# A nanobody against a SecDF P1 head subdomain

A surface that mixes greasy side chains, charges and exposed backbone sets a binder a difficult problem: it must cover the nonpolar patches without stranding the polar groups between them. The surface in this case belonged to a SecDF P1 head subdomain-containing protein from Stenotrophomonas, and the binder was a nanobody.

Target: MDVRLSAVDVAGKDAGVPWQDEWLTLRQPPIANSADIADVRAVPDGNGLTVLQIRYRPEAHRRIHDGTAALVGQRIAISVDGRVVTVATVQGPFSESMGLSGLPGKDEARELARHITGK

Starting nanobody: QVQLVESGGGLVQAGGSLRLSCAASGNVSFFRRMGWYRQTPGSQRELVATIFLSPFKDAGNTNYVDSVKGRFTISGDNAKNTVYLQMSSLKPEDTAVYYCNLENIYLGTGRIDNYWGQGTQVTVSS

Structure prediction before any mutation:
Amino acid sequence: MDVRLSAVDVAGKDAGVPWQDEWLTLRQPPIANSADIADVRAVPDGNGLTVLQIRYRPEAHRRIHDGTAALVGQRIAISVDGRVVTVATVQGPFSESMGLSGLPGKDEARELARHITGK
Amino acid sequence: QVQLVESGGGLVQAGGSLRLSCAASGNVSFFRRMGWYRQTPGSQRELVATIFLSPFKDAGNTNYVDSVKGRFTISGDNAKNTVYLQMSSLKPEDTAVYYCNLENIYLGTGRIDNYWGQGTQVTVSS
Repeated sequence: MDVRLSAVDVAGKDAGVPWQDEWLTLRQPPIANSADIADVRAVPDGNGLTVLQIRYRPEAHRRIHDGTAALVGQRIAISVDGRVVTVATVQGPFSESMGLSGLPGKDEARELARHITGK
Repeated sequence: QVQLVESGGGLVQAGGSLRLSCAASGNVSFFRRMGWYRQTPGSQRELVATIFLSPFKDAGNTNYVDSVKGRFTISGDNAKNTVYLQMSSLKPEDTAVYYCNLENIYLGTGRIDNYWGQGTQVTVSS
């Protein structure tokens, strides 16, 4: 499964990947890809909801930090096999992990974690 | 924009079976929930069954209203963006217009876009 973290741009209709009411281009090269992922876990957020936590390998931390620092105030996407899963505005640089919220339940989060990790 | 096309409704004797289909077209999100609701005149639309769908091949979680458990089965075909409702041991109480629903789920946003089909009539005679 090809999981990427990418900066995005707004594209013309039919020129890119759909997200909500937009079409997006995923910038090349990605900030991170599947080889950079150490682990994915479904974790509680303290309110009883489920967050999917993607944790990156230490070898990727500097690249991810520098890439996200350059994009503060801009949008990034997680994509799986070329389809956009989520888009978020970068609030500040990060390096170690990223959280995905809004999954309907813990079973769906565990299923996605299993598919991303191949377990 | 998503469009939903239902098929498979009709007239059937009590104890019989029908299979409903709902095909989605347009910008279907990575994560979505599809399902069936039903409505009789003068009543609110009632949940019948839902299934959680993603591009993964594993079956997603299903949910059923108690009155159809053991008689109805919802299933999906991710490649065709289609869900099915296999209805068995049909009763006159199952007579209703059945509506397909799709929820596009946009992770990290709290946004859910709802889409509805036009409905298909199921009539169960005694």

All structures were modeled, and every verdict on binding was a prediction drawn from the modeled interface rather than a measurement. Numbering runs sequentially along each chain, without an antibody scheme. Each round made substitutions in the best nanobody so far, called the reference, and was compared with it.

## Round 1: phenylalanine 56 to tryptophan, threonine 109 to tryptophan

Phe56, in CDR2, lay against the target's Met1, Leu112 and His115, while Thr109, in CDR3, grazed its Trp19 and Gln20. Computed binding fell sharply. No reliable pose emerged, perhaps because one or both bulky indoles lacked room.

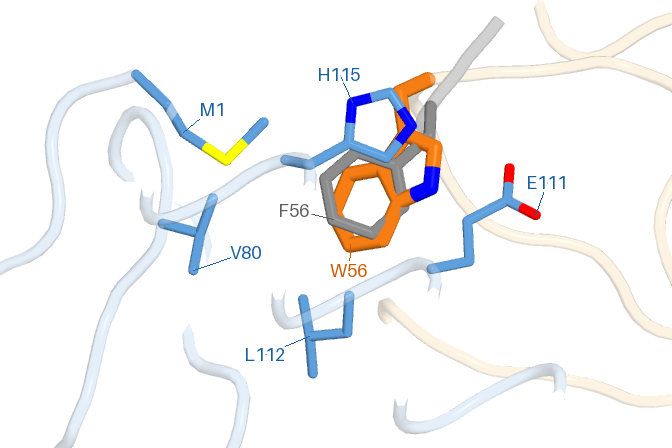
Phenylalanine 56 to tryptophan near the target's Met1, Leu112 and His115, with the old side chain gray, the new one orange and target residues blue. Here and below, any dashes link polar atoms that lie close in one sampled model; the text goes by what most predictions agree on, which may be fewer bonds.

## Round 2: phenylalanine 30 to lysine, phenylalanine 56 to isoleucine

Phe30, in CDR1, covered the target's Val80, Arg83 and Val85, and Phe56 met its Leu112 helix. The pair was predicted to be very harmful. The complex could not be placed confidently. Lysine may have been unwelcome beside valines and an arginine, though isoleucine could also have been responsible.

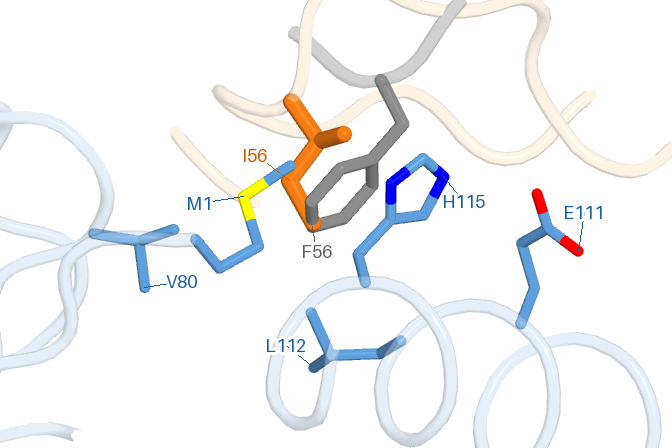
Phenylalanine 56 to isoleucine near the target's Met1, Leu112 and His115.

## Round 3: tyrosine 106 to phenylalanine, arginine 111 to serine

In CDR3, Tyr106 rested on the target's Trp19 and Gln20, while Arg111 touched Gln20 and formed a salt bridge with its Asp21. Computed binding dropped steeply, leaving no dependable pose. Losing the salt bridge was a plausible cause, but the tyrosine hydroxyl disappeared too.

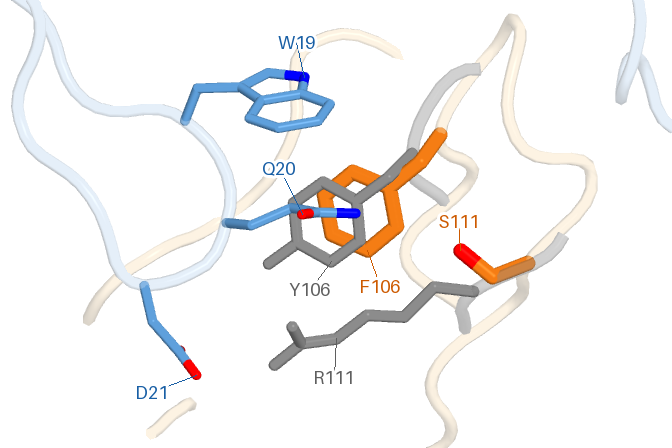
Tyrosine 106 to phenylalanine and arginine 111 to serine beside the target's Trp19, Gln20 and Asp21.

## Round 4: serine 29 to aspartate, arginine 111 to glutamate

Ser29, in CDR1, shared a backbone hydrogen bond with the target's Arg83, and Arg111 paired with its Asp21. These substitutions were predicted to diminish binding greatly. The pose was uncertain, but glutamate would have removed the salt bridge, as serine did, and might also have repelled Asp21.

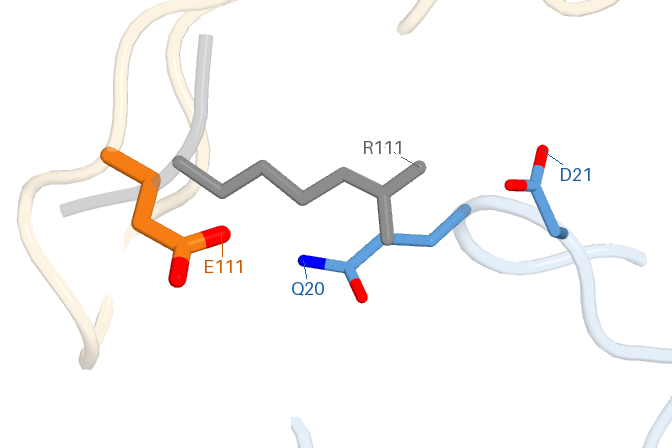
Arginine 111 to glutamate beside the target's Gln20 and Asp21.

## Round 5: aspartate 58 to asparagine, glycine 108 to asparagine

Asp58, in CDR2, had no steady partner; Gly108, in CDR3, hydrogen-bonded backbone to backbone with the target's Ser101. The pair was predicted to be harmless, and the reference stayed. Asn58 remained unengaged. Asn108 kept the backbone bond, added hydrogen bonds to the target's Gly99 and Ser101, and touched its Leu100. These may merely have replaced bonds to water.

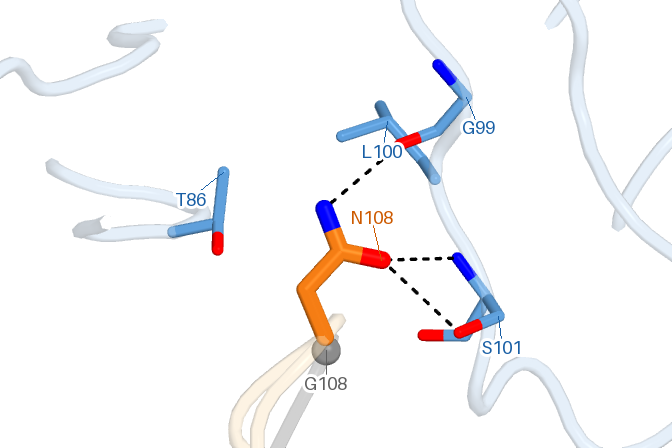
Glycine 108 to asparagine near the target's Gly99, Leu100 and Ser101.

## Round 6: isoleucine 105 to tyrosine, tyrosine 106 to phenylalanine

Ile105, in CDR3, brushed the target's Gly102, while Tyr106 leaned on its Trp19 and Gln20. Computed binding went down. Without a trustworthy pose the cause was unclear, although phenylalanine at 106 had now accompanied a decline twice.

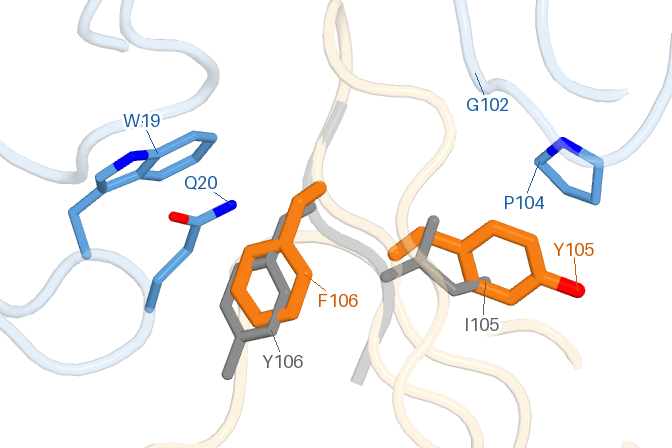
Isoleucine 105 to tyrosine and tyrosine 106 to phenylalanine near the target's Trp19, Gln20, Gly102 and Pro104.

## Round 7: phenylalanine 30 to histidine, phenylalanine 52 to tryptophan

Phe30 covered the target's Val80, Arg83 and Val85, and Phe52, in CDR2, lay on its Pro104 and Glu108. A large loss of binding was predicted. No convincing pose remained. Histidine, like lysine, may have been too polar for the valines, or tryptophan too large at 52.

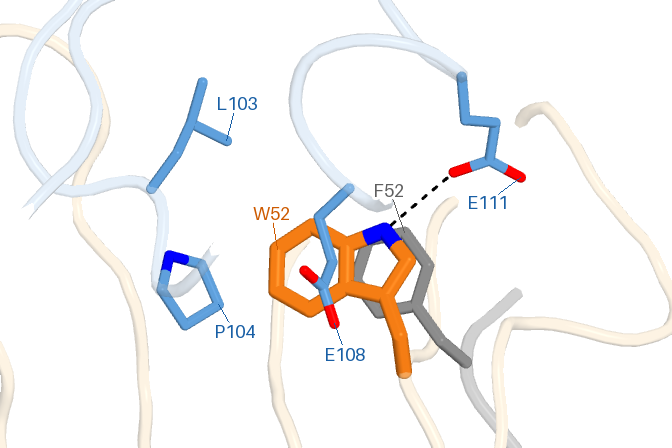
Phenylalanine 52 to tryptophan near the target's Pro104 and Glu108.

## Round 8: arginine 33 to isoleucine, tyrosine 106 to phenylalanine

Arg33, in CDR1, only skimmed the target's Pro104, whereas Tyr106 sat against its Trp19 and Gln20. Computed binding went far down, again without a credible pose. Although never tested alone, phenylalanine's repeated showing suggested that position 106 needed more than a plain benzene ring.

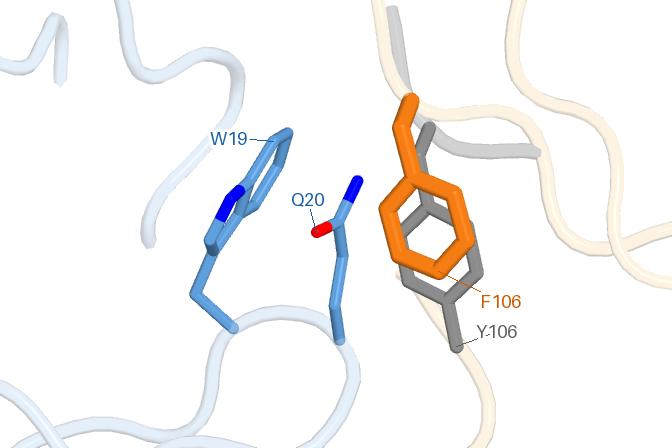
Tyrosine 106 to phenylalanine beside the target's Trp19 and Gln20.

## Round 9: asparagine 27 to alanine, tyrosine 106 to tryptophan

Asn27, in CDR1, touched the target's Pro18, and Tyr106 its Trp19 and Gln20. The pair was predicted to boost binding, and this design became the reference. Both new residues kept the same partners. The nanobody's Thr109 settled onto Trp19, while its Val28 lost a backbone hydrogen bond to the target's Arg83. Tryptophan offers a broader face and, like tyrosine, a hydrogen-bond donor, which may have suited the aromatic and amide neighbors. Alanine's share could not be separated.

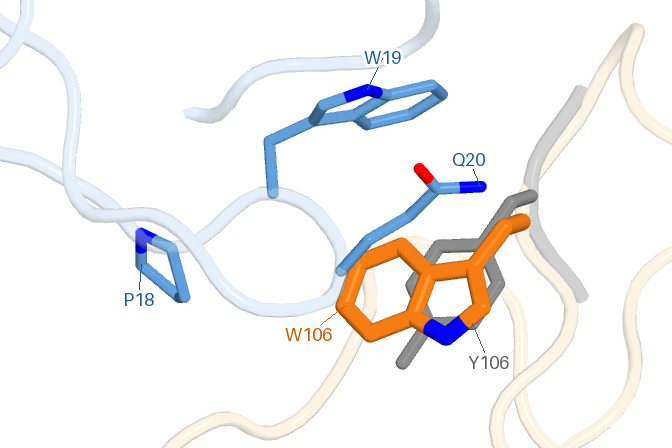
Tyrosine 106 to tryptophan beside the target's Pro18, Trp19 and Gln20.

## Round 10: leucine 107 to tyrosine, glycine 108 to alanine

Leu107, in CDR3, nestled against the target's Gly102 and Leu103 and shared a backbone hydrogen bond with its Thr86; Gly108 bonded to its Ser101. Computed binding plunged, and no pose was secure. Since position 108 had accepted asparagine, crowding by tyrosine at 107 seemed the likelier cause.

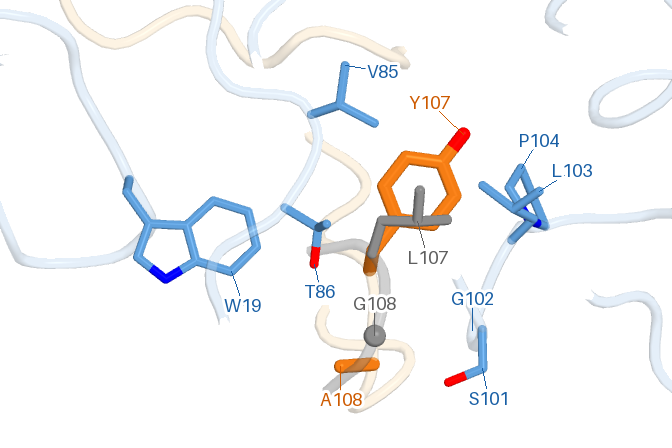
Leucine 107 to tyrosine and glycine 108 to alanine near the target's Thr86, Ser101, Gly102 and Leu103.

## Round 11: valine 28 to threonine, proline 55 to valine

Val28, in CDR1, lightly touched the target's Pro18, and Pro55, in CDR2, pressed on its Arg83. The substitutions were predicted to be harmful. Thr28 hydrogen-bonded to Arg83, but Val55 left that residue and scarcely reached the target's His115. CDR3 also lost contacts with the target's Gly102 and Trp19. Proline's packing and rigidity may have been worth more than the new bonds.

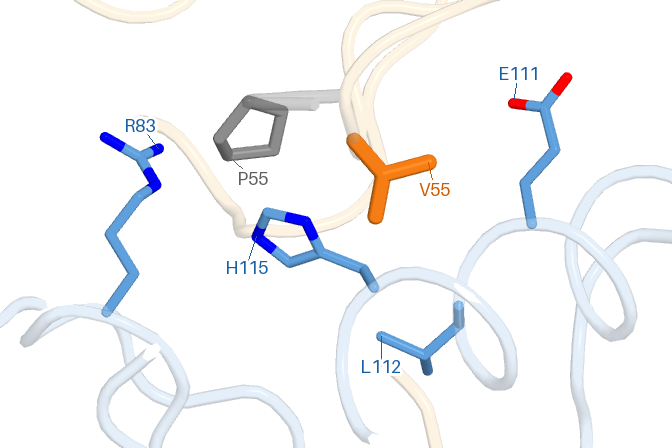
Proline 55 to valine near the target's Arg83 and His115.

## Round 12: phenylalanine 56 to leucine, leucine 107 to isoleucine

Phe56 contacted the target's Met1, Leu112 and His115; Leu107 engaged its Thr86, Gly102 and Leu103. Computed binding went up, making this the new reference. Leu56 exchanged Met1 for the target's Glu111 and added a backbone hydrogen bond with His115. Ile107 kept the earlier contacts and extended its packing to the target's Thr86 and Pro104. Both stayed nonpolar, so better shape probably explained the gain, though neither was isolated.

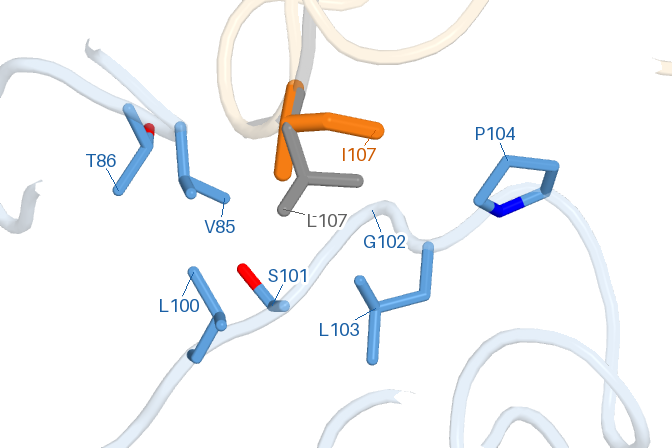
Leucine 107 to isoleucine among the target's Thr86, Gly102, Leu103 and Pro104.

## Round 13: phenylalanine 52 to arginine, isoleucine 105 to tyrosine

Phe52 lay on the target's Pro104 and Glu108, while Ile105 had no lasting contact. Computed binding barely moved, so the reference stood. Arg52 formed a salt bridge with Glu108. Tyr105 hydrogen-bonded to the target's Gly102 backbone and covered Gly102 through Pro104, but the nanobody's Ile107 lost Gly102 and Pro104. Contacts seemed to have been traded between neighbors.

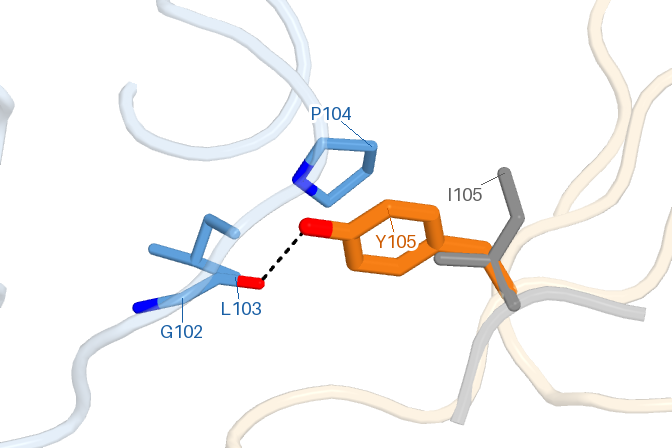
Isoleucine 105 to tyrosine beside the target's Gly102, Leu103 and Pro104.

## Round 14: serine 54 to leucine, glycine 108 to serine

Ser54, in CDR2, had no regular partner, and Gly108 held its backbone bond to the target's Ser101. The pair was predicted to diminish binding. Leu54 took over the target's Glu111 from the nanobody's Leu56. Ser108 touched the target's Trp19 but lost the Ser101 bond, which asparagine had preserved. Either shift might have been costly.

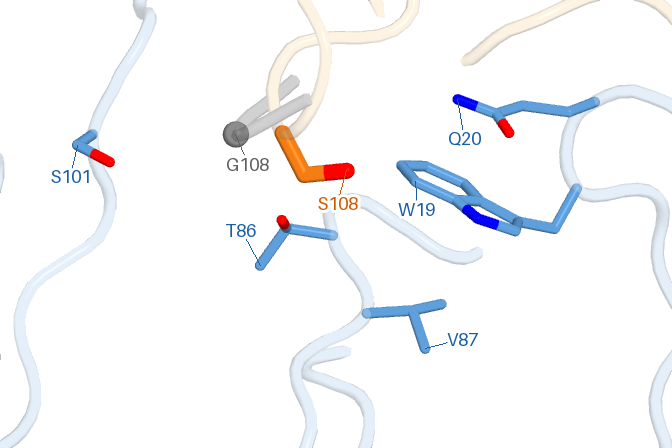
Glycine 108 to serine near the target's Trp19 and Ser101.

## Round 15: phenylalanine 52 to arginine, aspartate 58 to asparagine

Phe52 rested on the target's Pro104 and Glu108, and Asp58 stood free of the target. Predicted binding was essentially unchanged, and the reference was retained. Asn58 found no partner, while Arg52 again paired with Glu108. The salt bridge apparently just offset the lost ring packing.

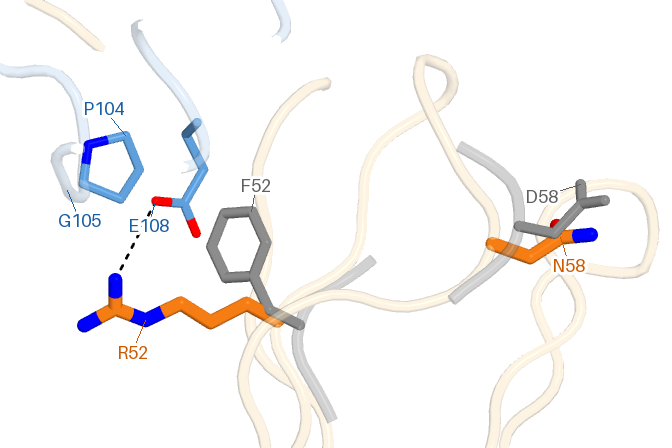
Phenylalanine 52 to arginine and aspartate 58 to asparagine, with the target's Pro104 and Glu108.

## The resulting nanobody

The best design came from round 12 and carried Ala27, Leu56, Trp106 and Ile107. Its predicted binding was far better than that of the start, with moderate confidence in the modeled interface.

Final nanobody: QVQLVESGGGLVQAGGSLRLSCAASGAVSFFRRMGWYRQTPGSQRELVATIFLSPLKDAGNTNYVDSVKGRFTISGDNAKNTVYLQMSSLKPEDTAVYYCNLENIWIGTGRIDNYWGQGTQVTVSS

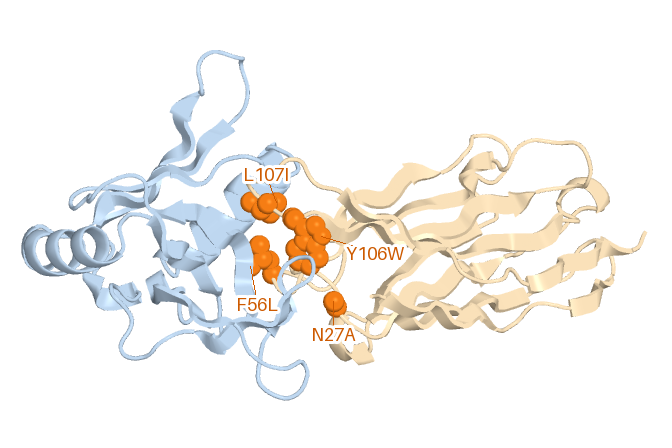
The final complex, with the target pale blue, the nanobody pale orange and side chains that differ from the start as orange spheres.

## What the predictions favored

Because substitutions came in pairs, these preferences remained inferences. In CDR3, the predictions favored tryptophan at 106 against the target's Trp19 and Gln20, a branched aliphatic residue at 107 between its Thr86 and Pro104, a preserved backbone bond from 108 to its Ser101, and arginine at 111 opposite its Asp21.

In CDR1 and CDR2, they favored phenylalanine at 30 on the target's valine-rich strand, proline at 55 against its Arg83, and leucine at 56 along its Leu112 helix. Position 52 accepted phenylalanine or arginine beside the target's Glu108.

The choices to avoid were those seen only in designs with lower predicted binding, notably polar residues at 30, tryptophan at 52, 56 or 109, isoleucine at 56, phenylalanine at 106, tyrosine at 107, and loss of the positive charge at 111. Well-fitted packing accompanied the predicted gains, whereas extra polar contacts did not ensure one.